The surface that this nanobody covers is a helical face of an Hpt domain-containing protein from Cupriavidus. Leucine, valine, methionine and other nonpolar residues lie side by side there, with a serine, an asparagine and several charged side chains among and around them.

The target sequence is: MTGRIGANDIGPALGGITRGDGALFRELVDRLLQAMAEDLAGLSRAVNAGDWRAAASHVHRIKGSGGLTRYPAMVAAAEDLEQALGRARPVAIRRRMPRFLEAAGALDAELRRLAIGTDAGDAASKSSIF

The starting nanobody, a VHH of 125 residues, is: QVQLQESGGGLVQAGGSLRLSCAASGRYSEIFAMGWFRQAPGKEREFVAAIYVNFGTAKYVDSVKGRFTISRDNSKNTVYLEMNSLKPEDTAVYYCGASEPYRYGAISVSQFDYWGQGTQVTVSS

Predicted structure:
């Protein structure tokens, strides 16, 4: 793990992918937020049901979001949790979940900050549109 | 649709303890997180503690870490806030909140979908 890559590098990573296209950047941020919400909800239901295979699929997709945003803490926490899920070890899963949720929360928070940053100049006076 | 009812507030001396309860009715299984916020006179509502209901993982604001514990009763649709070593600056109306599926990394008032009416906690010096 390098100290040069963390949550504050998410914006530059997405900027590189979208090559300065602000509309595409905003769309990518919105899609990542939606995907994260769906997978975190699915993970919550899977854990409640003891369905470790379904839980692992959601964690794997969140790991993909961590990779896309070049957020190594998210990827590392996801890989760690995947190991416990793959062995269906409830105690290990519970011990590793807080680190995973902290990393996912940091990713979500930064994505929302980036979305708000793009909205502040454009959308405040147009909130009445459907 | 979730309705929240707080209880357990009251008057207590500095250094004392209280336990707040928040009972949820309706579709409790649709809740991702539940938490407590507080509002002192003349101040904005601030985050205190939250729990991810199916994970059991808790988060706290720094000023209450080590003194407050949030927990969930699996047999009831209820979360609790155990408040120990209370200080006069903990005096506030405490609100229970709940959120649907996780959408937010930061815990803030705007990210919770359902609210109780609040319970007063007063800590005398």
């Amino acid at each position: 793990m390098t100290g040069r890559i963390g949550a504050n590098d998410i914006g530059p990573a997405l900027g590189g992918i979208t090559r300065g296209d602000g509309a595409l950047f905003r769309e990518l941020v919105d899609r990542l937020l939606q995907a994260m919400a769906e997978d975190l909800a699915g993970l919550s239901r899977a854990v409640n049901a003891g369905d470790w295979r379904a839980a692992a699929s959601h964690v794997h997709r969140i790991k993909g979001s961590g990779g896309l945003t070049r957020y190594p803490a998210m990827v590392a926490a996801a890989e760690d949790l995947e190991q416990a899920l793959g062995r269906a070890r409830p105690v290990a899963i519970r011990r590793r979940m807080p680190r995973f949720l902290e990393a996912a929360g940091a990713l979500d928070a930064e994505l929302r900050r980036l979305a708000i940053g793009t909205d502040a100049g454009d959308a405040a006076s147009k909130s009445s549109i459907f | 649709q979730v309705q929240l009812q707080e209880s357990g507030g009251g008057l207590v001396q500095a250094g004392g303890s209280l336990r707040l309860s928040c009972a949820a009715s309706g579709r409790y299984s649709e809740i991702f997180a539940m938490g407590w916020f507080r509002q002192a006179p003349g101040k904005e509502r601030e985050f205190v503690a939250a729990i991810y209901v199916n994970f059991g993982t808790a988060k706290y604001v720094d000023s209450v870490k080590g003194r407050f514990t949030i927990s969930r009763d699996n047999s009831k649709n209820t979360v609790y806030l155990e408040m120990n070593s209370l200080k006069p600056e903990d005096t506030a109306v405490y609100y229970c909140g709940a959120s649907e599926p996780y959408r937010y990394g930061a815990i803030s008032v705007s990210q919770f979908d359902y609210w109780g009416q609040g319970t007063q906690v007063t800590v005398s010096s």

Residues are numbered sequentially along each chain, with no antibody numbering scheme. Every structure and outcome here is computed, and nothing has been measured. Each variant is built on the reference, meaning the best design so far, and compared with it. Changes are always in the binder.

At the outset, the binder's F32 in CDR1 rests on target L40 and S44. CDR2 meets the target through N54, F55 and T57, and P101 in CDR3 sits against target A41.

How does predicted affinity respond to N54D? It falls. In the reference, binder N54 hydrogen-bonds to target S44 and lies against S44 and N48. The variant has no reliable pose, so its contacts are unknown. Aspartate is about the same size as asparagine but trades a hydrogen-bond donor for a negative charge, which may be a poor match for these neutral partners.

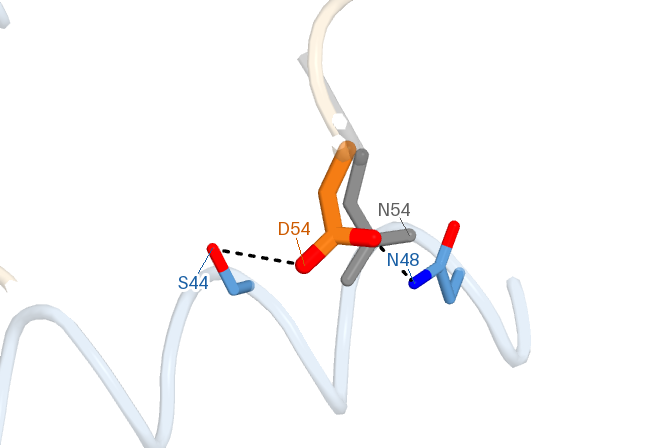
N54D is shown near target S44 and N48, with the old side chain in gray, the new one in orange and target residues in blue. Throughout, dashed lines are the polar contacts of just the one model drawn; the discussion ignores those that don't recur across predictions.

Does predicted binding go down after G105D/Q111G? Yes, it does. Both positions are in CDR3: the binder's G105 grazes the target's own G105 and D108, while binder Q111 just reaches target R112. The variant cannot be placed with confidence. A new aspartate near D108 could be repelled, but the two changes arrive together and neither can be blamed alone.

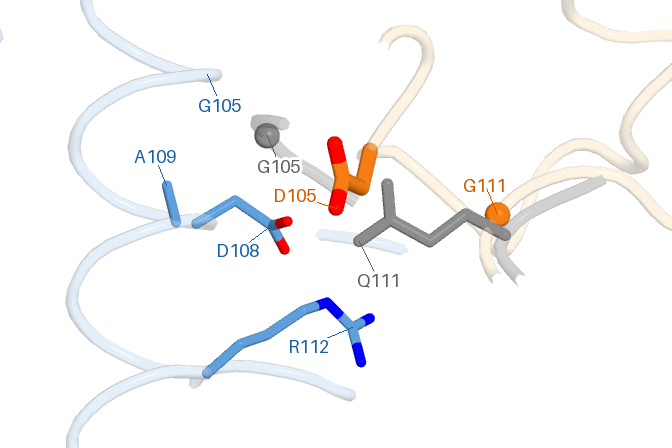
G105D/Q111G is laid onto the earlier design's pose, beside target G105, D108, A109 and R112.

Would F55Q tighten or loosen the modelled grip? It would loosen it. Binder F55 nestles among target L43, S44, V47, M97 and L101, a largely hydrophobic patch. With glutamine, no dependable pose emerges. A flexible, polar amide is probably a poor substitute for a flat ring that covers nonpolar surface.

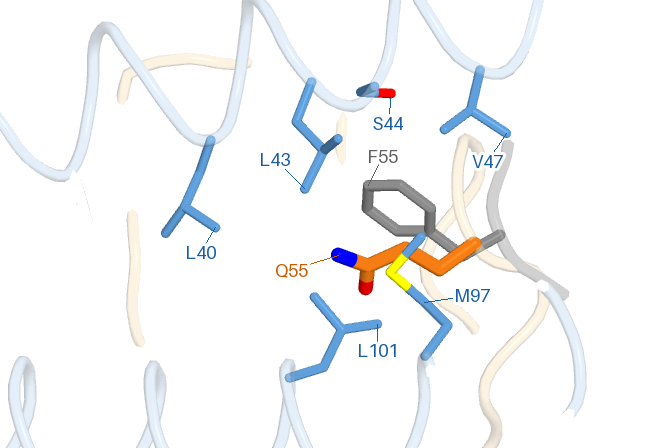
F55Q is overlaid on the earlier design's pose, among target L40, L43, S44, V47, M97 and L101.

Is F55Y/R103Y a predicted improvement over the reference? No, it is a step backward. Binder R103 in CDR3 has no consistent target contact in the reference, whereas F55 fills the patch just described. The variant's pose is uncertain. Tyrosine keeps the ring but adds a hydroxyl that may be hard to bury there. That would fit the glutamine result, although R103Y could also be responsible.

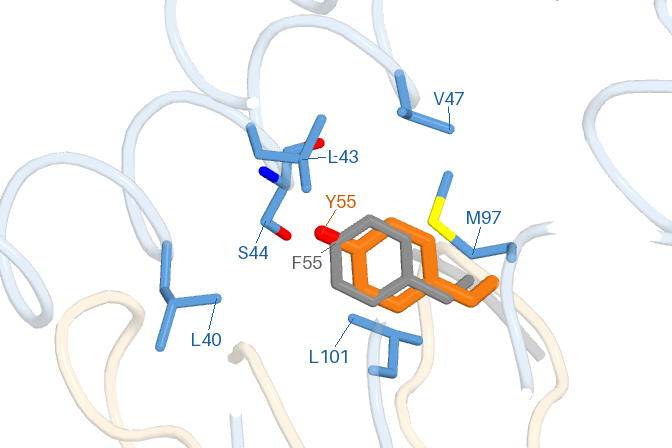
F55Y is shown with target L40, L43, S44, V47, M97 and L101.

Would one expect Y52F to bind less well than the reference? No, comparable binding is expected. Binder Y52 in CDR2 only brushes target L101. With phenylalanine, the pose shifts and the residue has no steady contact. The hydroxyl seems to contribute little in this setting, and the starting design remains the reference.

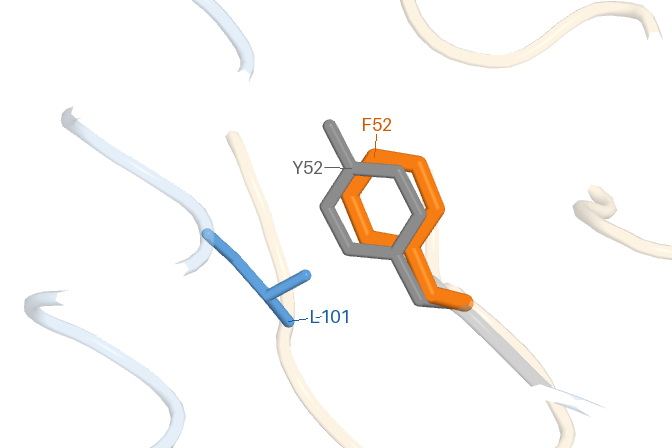
Y52F is shown beside target L101.

Where does T57V land relative to the reference in the predictions? Above it. Binder T57 lies against target P98 and L101. Valine keeps both contacts and adds M97 as the pose shifts. The two side chains have the same branched shape, but valine has a methyl in place of the hydroxyl, which plausibly suits these three nonpolar neighbours better. T57V is carried forward into the reference.

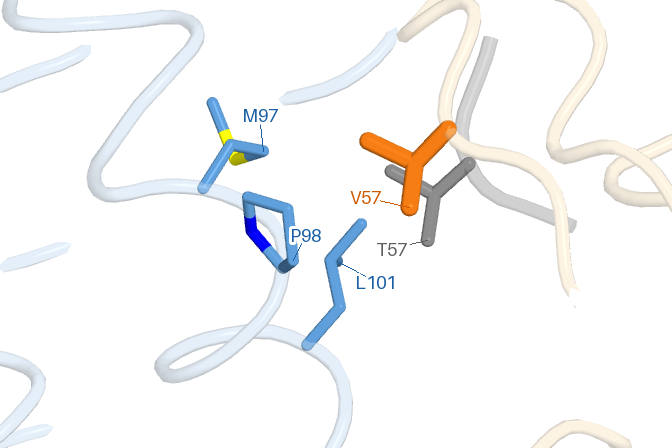
T57V is shown against target M97, P98 and L101.

What happens to predicted affinity with F32A? It drops. The ring of binder F32 covers target L40 and S44, and alanine keeps no regular contact with the target. The pose moves and binder Y104 comes to rest on L40, but this apparently does not make up for the missing ring.

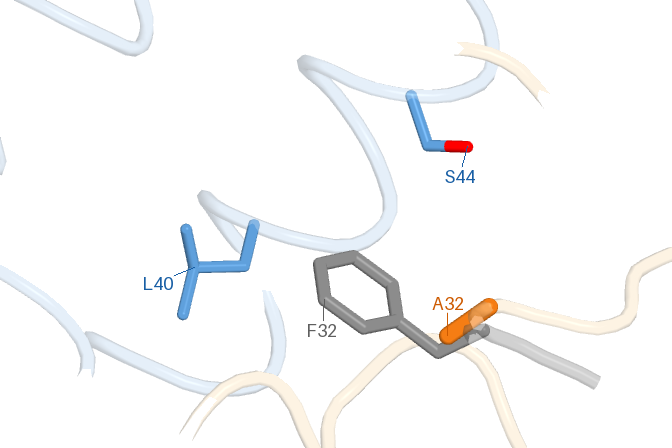
F32A is shown next to target L40 and S44.

With V57 now in place, does N54D lower predicted binding? Yes, it goes down. This time there is a pose to inspect. Although the binder shifts, its D54 still hydrogen-bonds to target S44 and touches S44 and N48, just as asparagine does. The contacts therefore do not explain the loss. One possibility is the cost of partly shielding a charge from water.

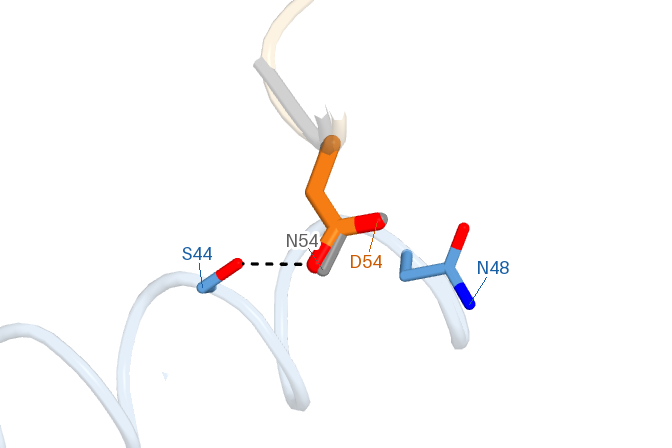
N54D is shown with target S44 and N48.

Would Y104L make the predicted hold tighter or looser? Neither, most likely. Binder Y104 in CDR3 makes only glancing contact with target D108. In a shifted pose, leucine settles against target L40, A104, G105 and D108. More contact does not necessarily mean a better prediction, and this change is not kept.

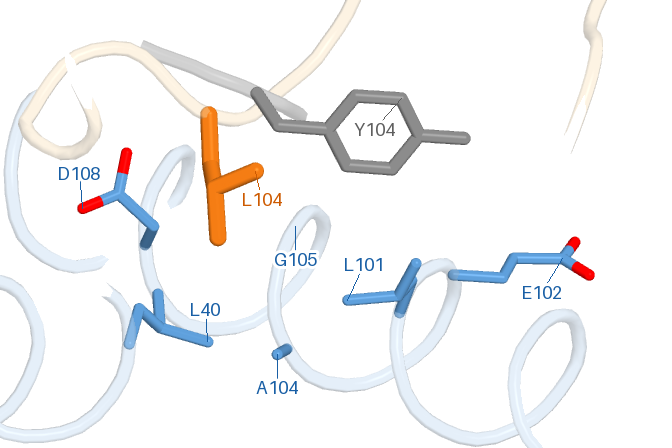
Y104L is shown among target L40, L101, E102, A104, G105 and D108.

Does Y52I/V57W improve on the reference in predicted binding? No, it is a large step backward. In the current reference, binder Y52 rests on target L101, and V57 on M97, P98 and L101. The variant yields no trustworthy pose. Tryptophan may be too bulky for a place that suits valine, and isoleucine removes the ring at 52, but their effects cannot be separated.

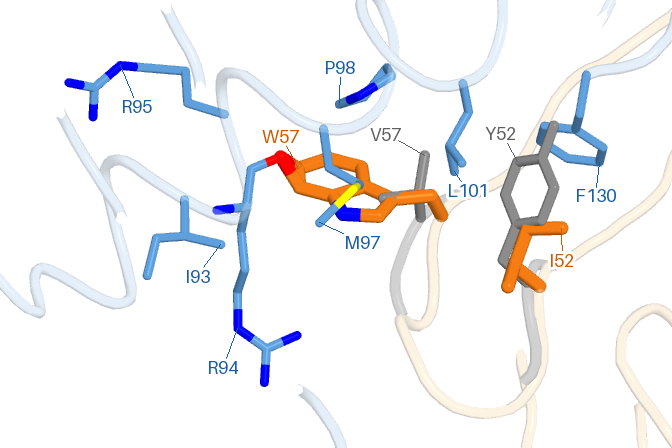
Y52I/V57W is shown with target residues including R94, M97, P98 and L101.

Should one anticipate weaker binding from Y102V? No, the prediction is about level. Binder Y102 in CDR3 touches target A37 and makes a backbone hydrogen bond to target R112. Valine has no lasting contact with the target, which suggests that those interactions count for little in this pose. The reference keeps its tyrosine.

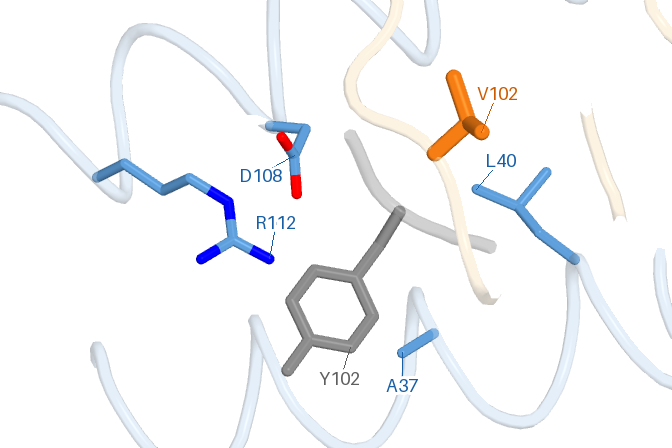
Y102V is shown near target A37, L40, D108 and R112.

Where do the predictions place Y52M against the reference? Below it. Methionine keeps the contact that binder Y52 makes with target L101 and, with the pose shifted, also reaches F130 at the end of the target chain. The contacts alone do not account for the decline. Since phenylalanine was tolerated earlier, a rigid aromatic ring may support this part of CDR2 better than a flexible chain.

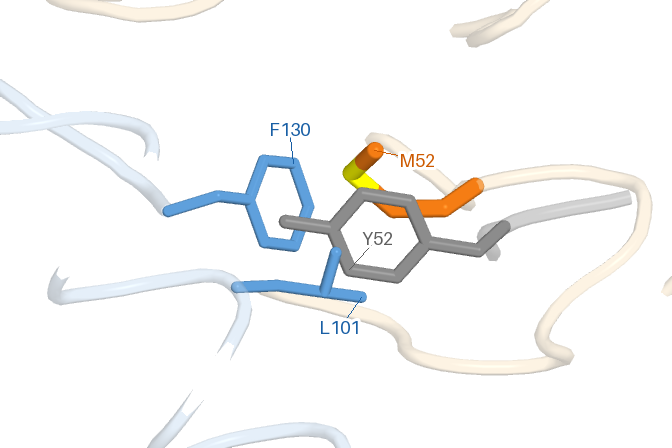
Y52M is shown beside target L101 and F130.

How does P101T/Y104P affect predicted affinity? It raises it. Binder P101 sits on target A41, and the threonine that replaces it has no steady contact. At binder position 104, tyrosine's light touch on target D108 gives way to a proline lying against L40, A104, G105 and D108. The pose shifts as well: binder F32 moves from target L40 to A41, binder Y102 gains L40, and binder R103 meets target R112.

Leucine at 104 reached the same four target residues without a predicted gain, so that contact is unlikely to be the whole explanation. Removing one proline and adding another may reshape CDR3, but neither change can take the credit alone. Both join the reference.

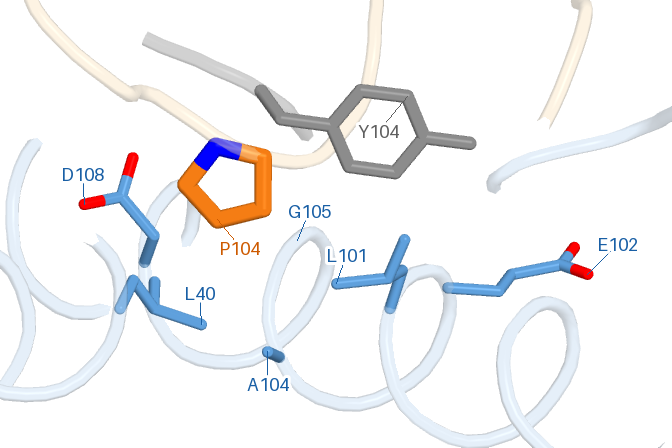
Y104P is shown among target L40, L101, E102, A104, G105 and D108.

Does modelled binding decline after Y102F? No, it goes up. In this reference, binder Y102 lies on target L40 and L101, a different setting from the one in which valine made little difference. Phenylalanine keeps both leucines and adds target S44. Without its hydroxyl, the ring presumably sits more comfortably on this nonpolar surface. Y102F is carried forward.

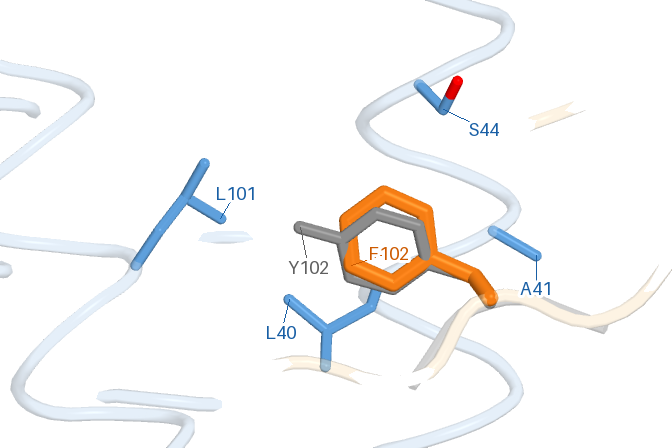
Y102F is shown with target L40, A41, S44 and L101.

Would N54Y strengthen or weaken the predicted grip? It would weaken it. Binder N54 now hydrogen-bonds to both the side chain and the backbone of target S44. Tyrosine still touches S44 and N48 but makes neither bond, and binder F102 loses its contact with S44. Taken with the aspartate results, this suggests that the position favors a small, neutral side chain that can hydrogen-bond.

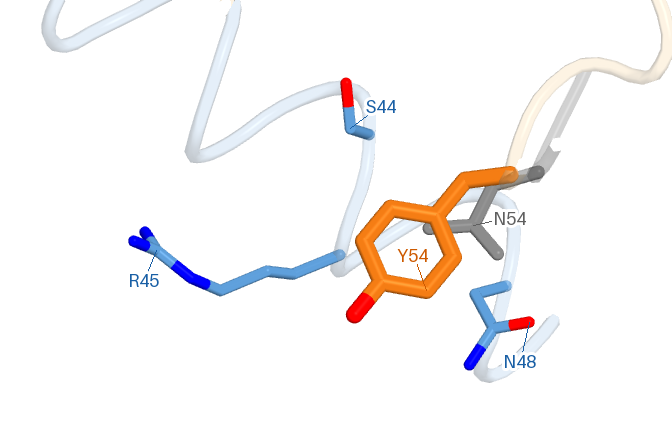
N54Y is shown near target S44, R45 and N48.

The best design overall is T57V/P101T/Y102F/Y104P. It is predicted to bind far better than the starting nanobody, and its modelled interface is confident.

Its sequence is: QVQLQESGGGLVQAGGSLRLSCAASGRYSEIFAMGWFRQAPGKEREFVAAIYVNFGVAKYVDSVKGRFTISRDNSKNTVYLEMNSLKPEDTAVYYCGASETFRPGAISVSQFDYWGQGTQVTVSS

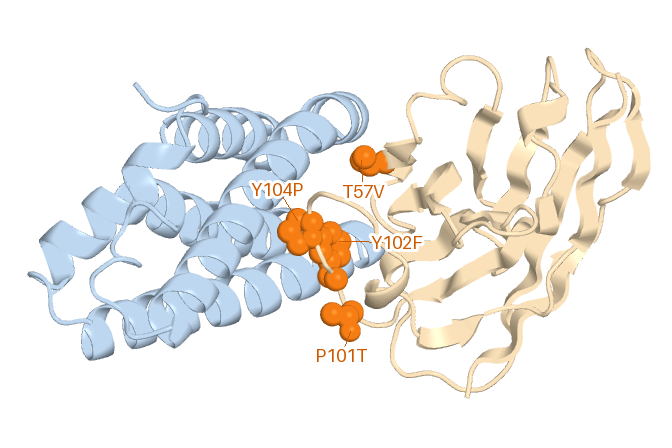
The whole final complex is shown with the target in pale blue, the binder in pale orange and the side chains that differ from the start as orange spheres.

For this target, the predictions favor nonpolar side chains over the patch running from its L40, L43 and V47 to its M97, P98 and L101. On the binder, that means phenylalanine at 55, a compact valine at 57 and an aromatic ring at 52. They also favor keeping F32, which lies on target A41 and S44, and N54, whose amide hydrogen-bonds to S44.

In CDR3, they favor T101 and P104 as a pair and, with those in place, phenylalanine at 102 against target L40 and L101. At the edge, binder E30 forms a salt bridge with target R45, and binder R103 lies against target R112 despite their like charge. Neither interaction is tested on its own.

The predictions argue against a negative charge or a large ring at binder position 54, a polar side chain at 55, methionine at 52 and trimming 32 to alanine. Tryptophan at 57 and aspartate at 105 are also suspect, though each appears only alongside another change.